# Mutating a minibinder against a Lamiinae lipocalin-family protein

The target is a lipocalin/cytosolic fatty-acid binding domain-containing protein from Lamiinae.

Target sequence: MVQISGKYEPVENVNFYEFLVKMGIPEAKAKVGNERKSAFEVAVDGDKIRFISGINNKTTELVLGKEVEETLPMDIKVKSVAKLDGNVVTIESKKPEENFGGRRILTFTDSGLEMKIIVDKEGVPEAKRVYKRI

Starting binder: MSEEELEEILDIALSEFMDELEENGTEYAIDILDIFIAKNLDKGDKDYIREKFKEVLRVFALAFSFEDRRQ

The two are predicted to dock like this:
């Protein structure tokens, strides 16, 4: 049984700089973004899962199996559905009026978590961010 | 303008305003972008830049979804 609730700190990225640049982030900003070490906390309570920013305690609360409005950074509003299957949390997010969709796939392990980031745009490869539990 | 020229304008705008976006949100940044691009572009070119700018921001926001930095 793998622990899900806990605090997580970035330790490694895979294809993340390339992902950011491919999506149109200027190279200097993508480089800084790829070097971010911001931690966050995950708290699971029944059918609710909360993500708490370590910087400002902004909290994202999702209800497993239910579409809710999620406020992303920069006040960007999307509709998200989170599902938990074993040690994997999948968050599918969309903003249909802007033809936007994506997925965050969080695989929890003994040492931390790995988050895959996938956007619904042809030709864009997935990226992965690796975190340790602290 | 050509697509290449518009993409260069977009890259400059993102480079200039990315930090302000994170501090103040997309509504503030869109207002600044409108001023930045008003001078020499027709409506179609402005619409193209606005849509691409927003597209990039949505991906950035998803990628850093649990690492909000606004105070």

Every structure and every effect on binding described here is a computational prediction, not a measurement.

## Mutant 1: L14->N, L21->F, E22->Y

In the binder's first helix, L14 rests on target P26, L21 rests on target M74, and E22 forms a salt bridge with target R36. Changing all three is predicted to weaken binding.

N14 gains a hydrogen bond to the backbone of target G24, but F21 only grazes M74, and Y22 trades the salt bridge for a hydrogen bond and packing. The lost charge pair and looser hydrophobic contact may outweigh the gains. The starting design remains the incumbent.

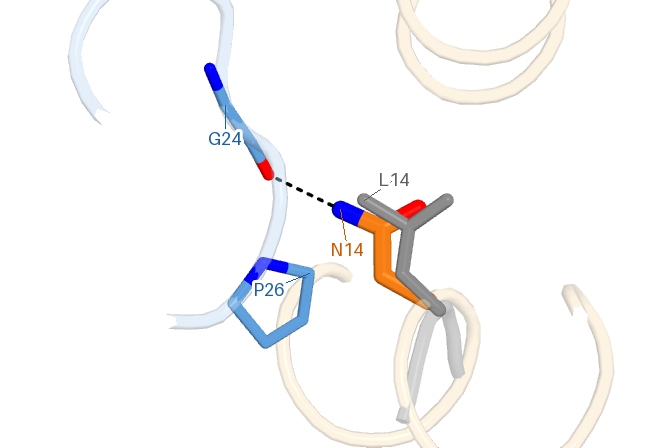
L14->N beside target G24 and P26, with the old side chain in gray, the new one in orange and target residues in blue. These views use one predicted model apiece and draw its polar contacts as dashes; some don't hold up in repeat predictions, and the text doesn't count them.

## Mutant 2: E22->D, A61->V, F66->Y

This mutant shortens the acid that pairs with target R36, enlarges A61 beside target L72, P73 and I76, and adds a hydroxyl to F66 among target F40, F51 and M115. It comes out behind in the prediction.

V61 adds contact with target M74, and Y66 hydrogen-bonds to target E70 and R104. However, D22 loses the salt bridge, suggesting that reach matters as well as charge.

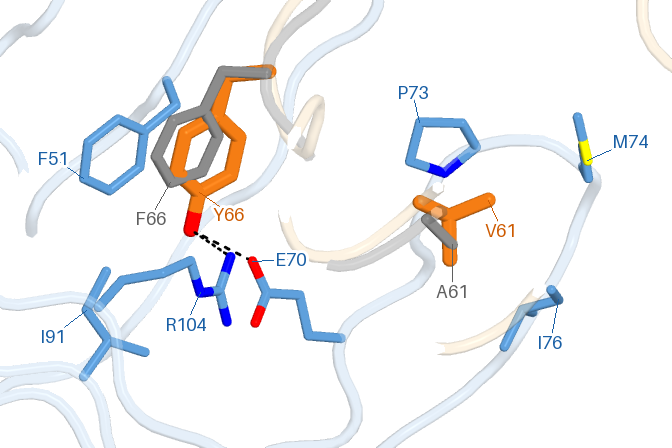
F66->Y and A61->V, with target residues including F51, E70, P73 and R104.

## Mutant 3: E55->I, R58->K, L62->E, A63->E

In the binder's third helix, E55 and R58 pair with target K121 and E98, respectively. L62 lies against target F100, G102 and R104, and A63 against target F16. The mutant is predicted to be severely damaging.

It has no reliable pose, so its contacts cannot be read. A plausible cause is the cost of stripping water from two new carboxylates at largely nonpolar sites.

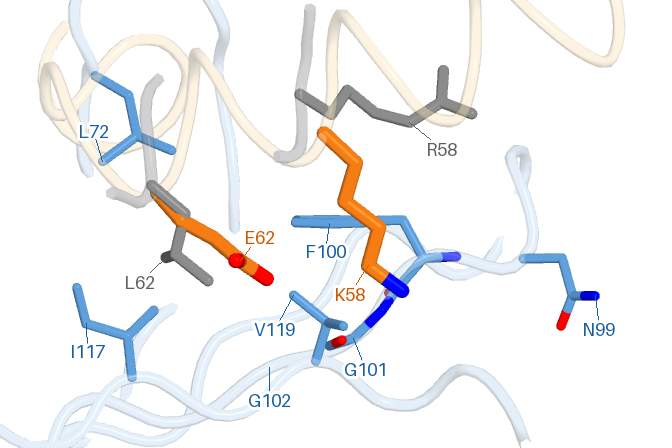
L62->E and R58->K, overlaid on the incumbent's pose near target L72, F100, I117 and V119.

## Mutant 4: V59->M, L62->F, F66->G, R69->F

V59 touches target F19, M23 and V119, while L62 faces the target strand carrying G102. In the binder's tail, F66 meets target F40 and F51, and R69 sits near the similarly charged target R36. The combination is predicted to strengthen binding, and all four mutations enter the incumbent.

F62 keeps leucine's partners and adds target L72, S93, R103, I117 and V119. F69 lies against target R36 and P73, M59 reaches target K121, and G66 makes little contact. Fuller packing at 62 and relief of charge repulsion at 69 are likely contributors, though neither is tested alone.

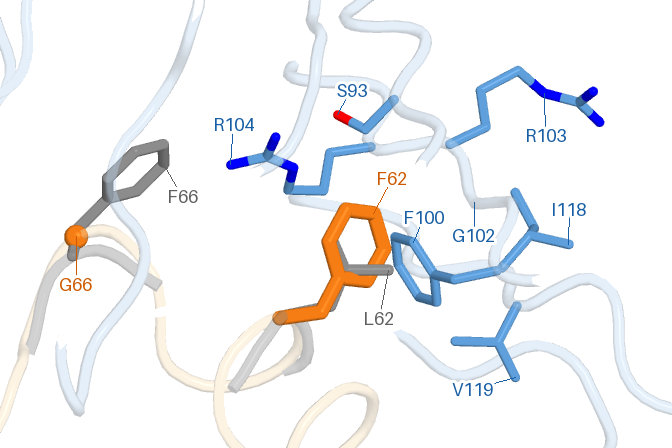
L62->F and F66->G, with target residues including S93, F100, R104 and V119.

## Mutant 5: F60->L, F62->H, D68->I, R70->K

F60 covers target L20 and I25, and F62 fills the site around target F100. D68 hydrogen-bonds to target N56, while R70 touches target I55. Replacing them is expected to reduce affinity sharply.

The binder can no longer be placed with confidence. Histidine is smaller and more polar than phenylalanine and may suit position 62 poorly, although the other changes could also be responsible.

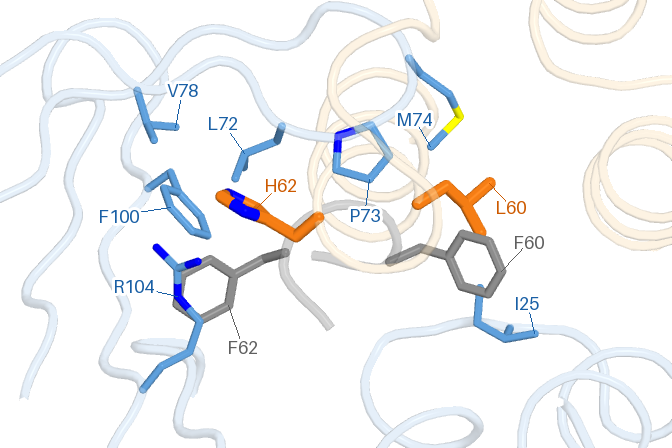
F62->H and F60->L, superimposed on the incumbent's pose near target I25, L72, F100 and R104.

## Mutant 6: V56->I, R58->I, Q71->N

V56 sits on target G24 and I25, R58 touches target I76 and pairs with target E98, and Q71 leans on target K58. This mutant is predicted to bind more tightly and becomes the incumbent.

I56 keeps the same partners, and N71 makes only faint contact. I58 nestles among target I76, K95, E98 and F100, while binder K54 takes over the salt bridge to E98. The design may thus gain hydrophobic packing without sacrificing a charge pair.

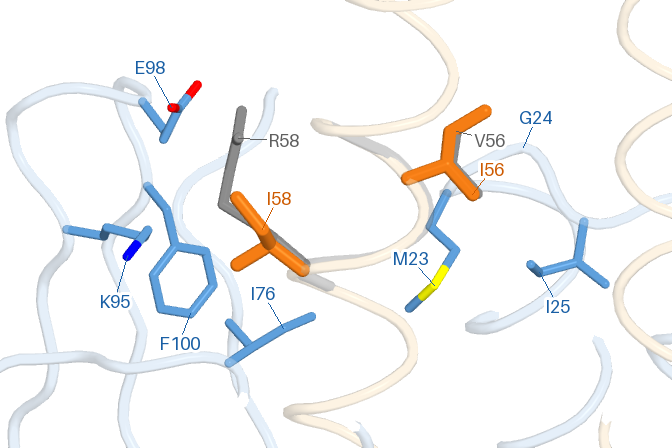
R58->I and V56->I, with target residues including G24, I25, I76, E98 and F100.

## Mutant 7: M18->L, Y48->E, K54->R

M18 lies against target I25 and K29, K54 pairs with target E98, and Y48 has no consistent target partner. The mutant falls far behind in the prediction.

L18 and R54 preserve their predecessors' contacts, and E48 stays off the interface. Some contacts shift elsewhere, but they do not readily explain so large a drop.

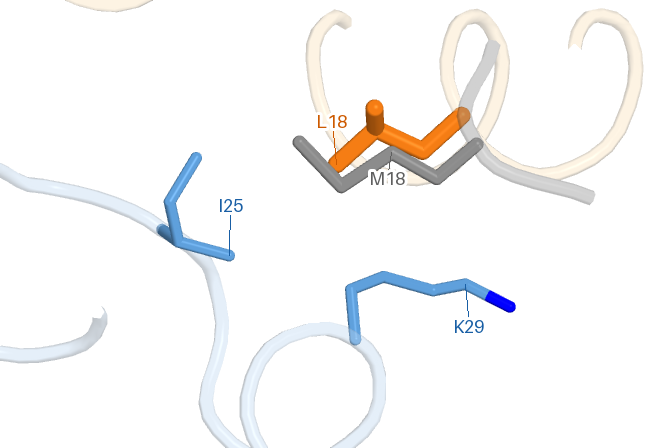
M18->L beside target I25 and K29.

## Mutant 8: I58->M, M59->L, G66->S

I58 occupies the patch around target I76 and F100, M59 spans target M23, F100, V119 and K121, and G66 skims target F40 and its neighbors. These substitutions are expected to reduce affinity.

M58 retains the same partners and S66 settles against F40, but L59 no longer reaches K121. Binder F62 also loses target S93. Side-chain shape may matter here beyond hydrophobicity alone.

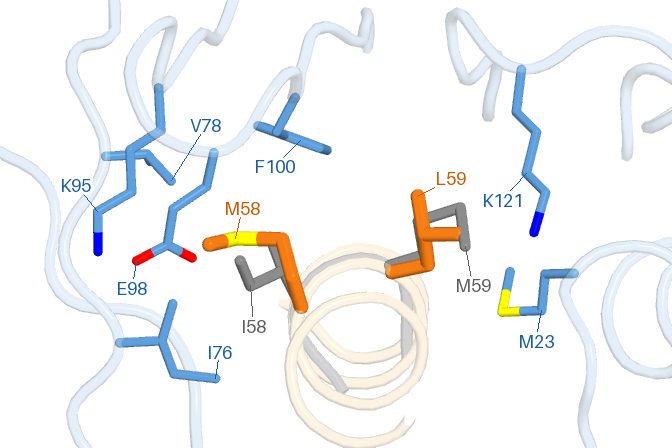
I58->M and M59->L near target M23, I76, F100 and K121.

## Mutant 9: I58->A, F64->M, D68->S

Besides trimming I58 near target I76, this mutant replaces the F64 ring that contacts target F16, G33, R36 and R129. It also changes D68, which hydrogen-bonds to target N56 and the backbone of target M74. It is predicted to bind more weakly.

A58 retains only target F100, M64 loses both arginines, and S68 shifts its side-chain hydrogen bond to target S53. Reduced packing at 58 and the loss of a flat ring beside the arginines are plausible costs.

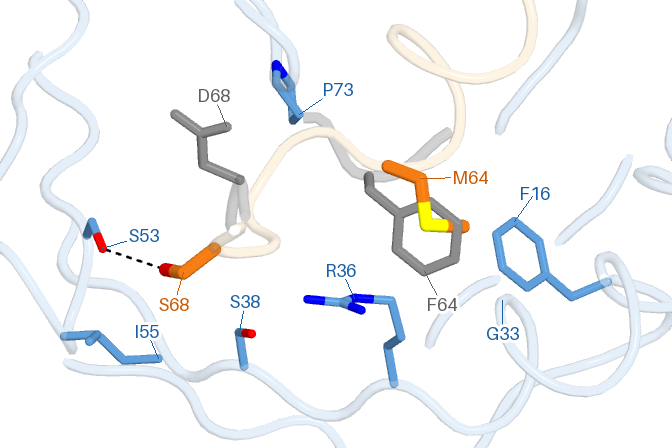
D68->S and F64->M, with target F16, R36, S38 and S53 among the residues shown.

## Mutant 10: L21->V, A63->F, G66->Y, E67->Y

L21 touches target M74, A63 touches target F16, and G66 makes only glancing contacts. E67 forms salt bridges with target R36 and R129 and a hydrogen bond with target Y131. The changes are predicted to weaken binding greatly.

F63 finds target F19, M23, I117 and V119, but V21 and Y66 have no stable partners, and Y67 merely brushes target S38. The added hydrophobic contact apparently cannot offset losses that include the E67 network.

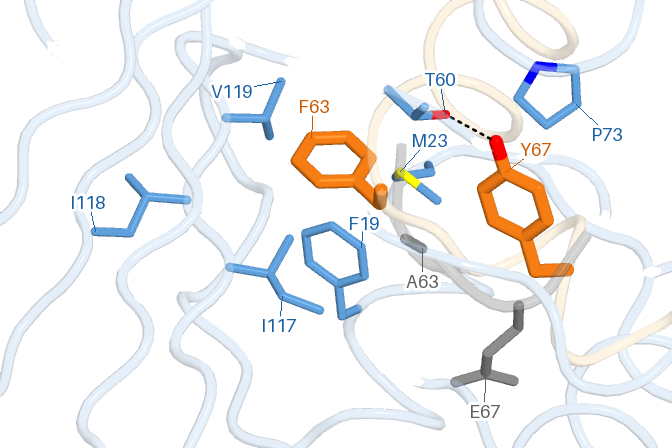
E67->Y and A63->F, with target residues including F19, M23, I117 and V119.

## Mutant 11: S15->Y, E22->R, I58->V

S15 contacts target K29, E22 pairs with target R36, and I58 meets target I76, K95, E98 and F100. The prediction puts this mutant well behind the incumbent.

Y15 adds target P26, but V58 loses E98, and R22 places a positive charge beside R36. Turning an attraction into a repulsion is a likely part of the penalty.

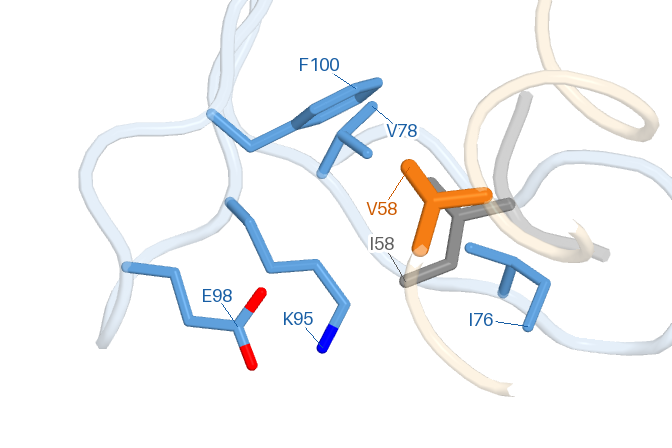
I58->V among target I76, V78, K95, E98 and F100.

## Mutant 12: E55->R, I56->V, F64->N, E67->R

Two binder acids reverse charge: E55, paired with target K121, and E67, paired with target R36 and R129. F64 also contacts those arginines, while I56 rests on target G24 and I25. A large loss of affinity is expected.

V56 keeps its partners, but N64 makes scant contact, and R55 and R67 lose the salt bridges. With R67 now close to R36, the result fits a preference for acids opposite these basic target residues.

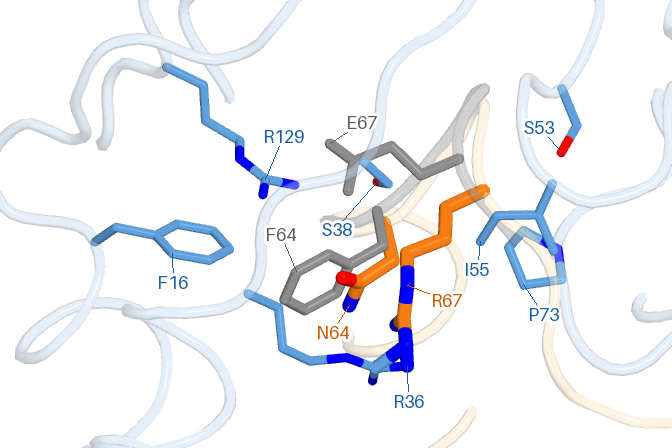
E67->R and F64->N near target F16, R36, S38 and R129.

## Mutant 13: M18->A, G66->W, E67->Q

M18 covers target I25 and K29, G66 hovers near target F40 and F51, and E67 bridges target R36 and R129. This set is predicted to be highly damaging.

W66 packs extensively, reaching target F40, F51, I91 and M115 among others. Yet A18 hardly reaches the target, and Q67 offers hydrogen bonds to target R129 and Y131 without any salt bridge. Filling the space at 66 seems insufficient to repay those losses.

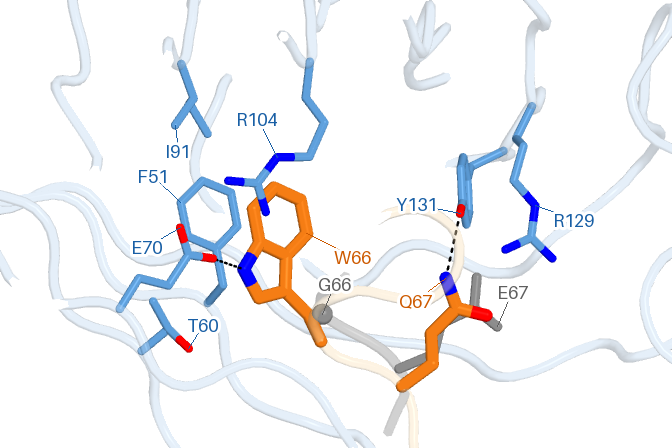
E67->Q and G66->W, with target residues including F51, I91, R129 and Y131.

## Mutant 14: D11->E, M18->S, F62->M, G66->A

D11 touches target P26, and M18 touches target I25 and K29. F62 spreads across the target's strands, while G66 lies lightly by target F40. The mutant is predicted to bind much more weakly.

E11 and S18 disengage, and M62 retreats to target F100, G102 and R104, the partners leucine originally had. A66 contacts F40, but thinner packing on two binder helices probably dominates.

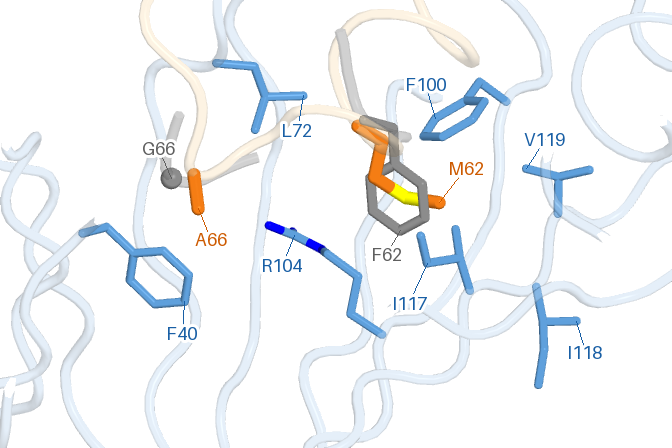
F62->M and G66->A near target F40, L72, F100 and R104.

## Mutant 15: D11->E, F17->I, I58->V

D11 rests on target P26, F17 on target M74, and I58 on the patch around target I76. Together, these mutations are expected to reduce affinity substantially.

E11 and V58 keep their partners, whereas I17 loses M74, as does binder T26. Uncovering that methionine may contribute, although the contacts only partly explain the size of the effect.

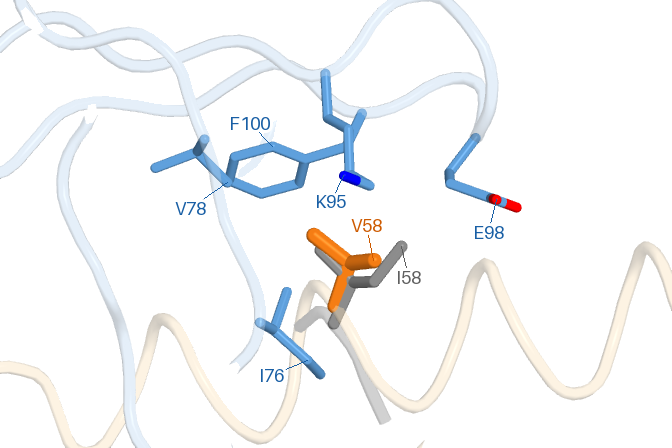
I58->V with target I76, V78, K95, E98 and F100 around it.

## Mutant 16: F60->Y, F64->M, D68->S, N71->Q

F60 contacts target L20 and I25, and F64 lies between target F16 and the R36/R129 pair. D68 hydrogen-bonds to target N56 and M74, while N71 grazes target K58. Predicted binding weakens markedly.

Y60 keeps its partners but brings a hydroxyl to a nonpolar patch. M64 loses R129, S68 switches to target S53, and Q71 has no lasting contact. Mutant 9 shares the changes at 64 and 68, casting suspicion on that pair without separating them.

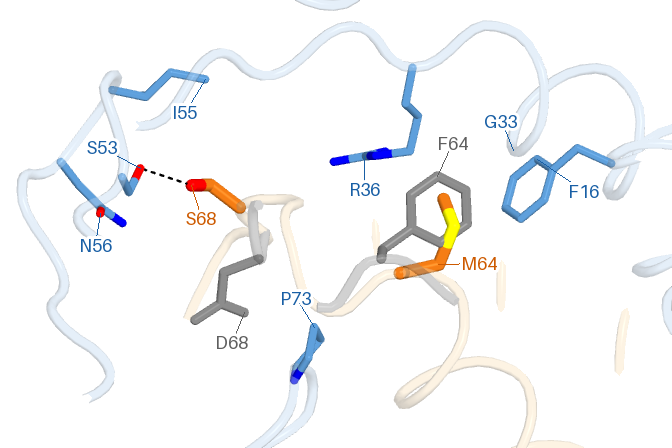
D68->S and F64->M near target F16, R36, S53 and N56.

## Mutant 17: M59->E, F62->M, F64->W

M59 and F62 both contact target F100 and V119, while F64 sits against target F16 and G33. The mutant comes out far behind in the prediction.

No dependable binding pose emerges. A charge in mostly nonpolar surroundings at 59, a missing ring at 62 and an oversized ring at 64 could each contribute.

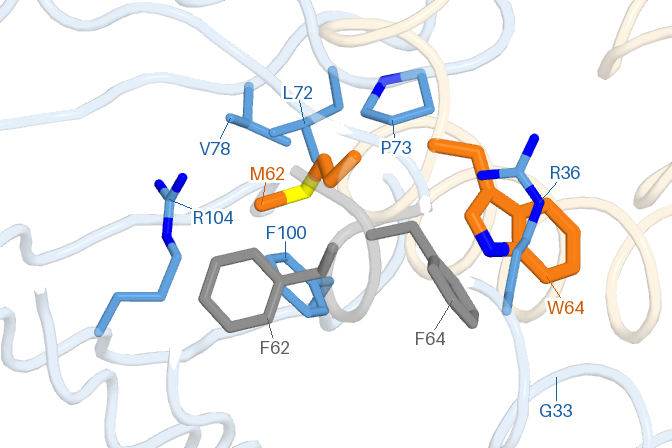
F62->M and F64->W, placed on the incumbent's pose near target G33, R36, F100 and R104.

## Mutant 18: L57->F, D68->G, N71->Q

L57 lies on target M74, D68 hydrogen-bonds to target N56 and M74, and N71 just reaches target K58. The mutations are predicted to weaken binding.

F57 still contacts M74 and Q71 rests on K58, but G68 keeps only a backbone hydrogen bond to target R36. Losing aspartate's side-chain bonds and adding flexibility may loosen the tail.

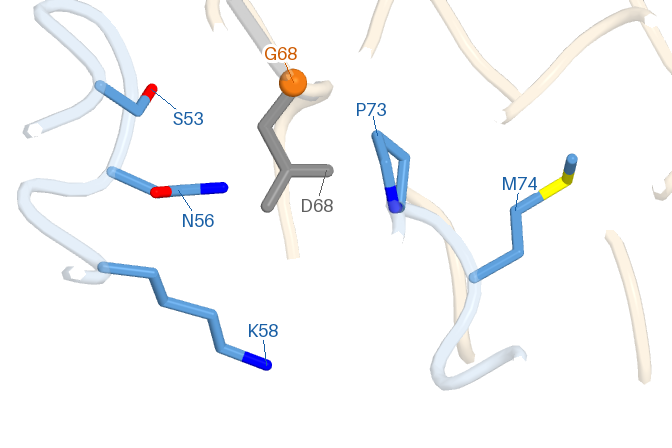
D68->G beside target S53, N56, K58, P73 and M74.

## The final design

Mutant 6 is the best design overall and is predicted to bind more tightly than the start, with a confidently modelled interface. It carries V56->I, R58->I, V59->M, L62->F, F66->G, R69->F and Q71->N.

Final sequence: MSEEELEEILDIALSEFMDELEENGTEYAIDILDIFIAKNLDKGDKDYIREKFKEILIMFAFAFSGEDFRN

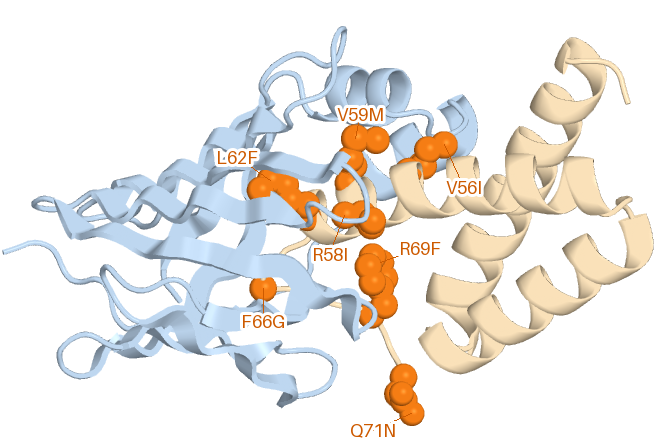
The final complex, with the target in pale blue, the binder in pale orange and side chains that differ from the start as orange spheres.

## What this target wants from a binder

Because mutations always come in groups, preferences at single positions are inferences. The predictions favor a hydrophobic face on the binder's third helix: isoleucine at 56 and 58, methionine at 59, and phenylalanine at 60, 62 and 64, with F62 packing broadly across the target's strands. On the first helix, they favor F17 and L21 against target M74, and M18 against target I25 and K29.

Around this core, they favor glutamate at binder 22 and 67 to meet target R36, with E67 also reaching target R129. Binder E55 and K54 complement target K121 and E98. In the tail, the preferred combination is glycine at 66, a hydrogen-bonding aspartate at 68 and an uncharged ring at 69.

The predictions argue against positive charges near target R36, acids at binder 59, 62 or 63, and smaller side chains at 18, 58, 62 or 64. They also discourage giving up the E67 salt bridges in exchange for extra aromatic packing at 63 or 66.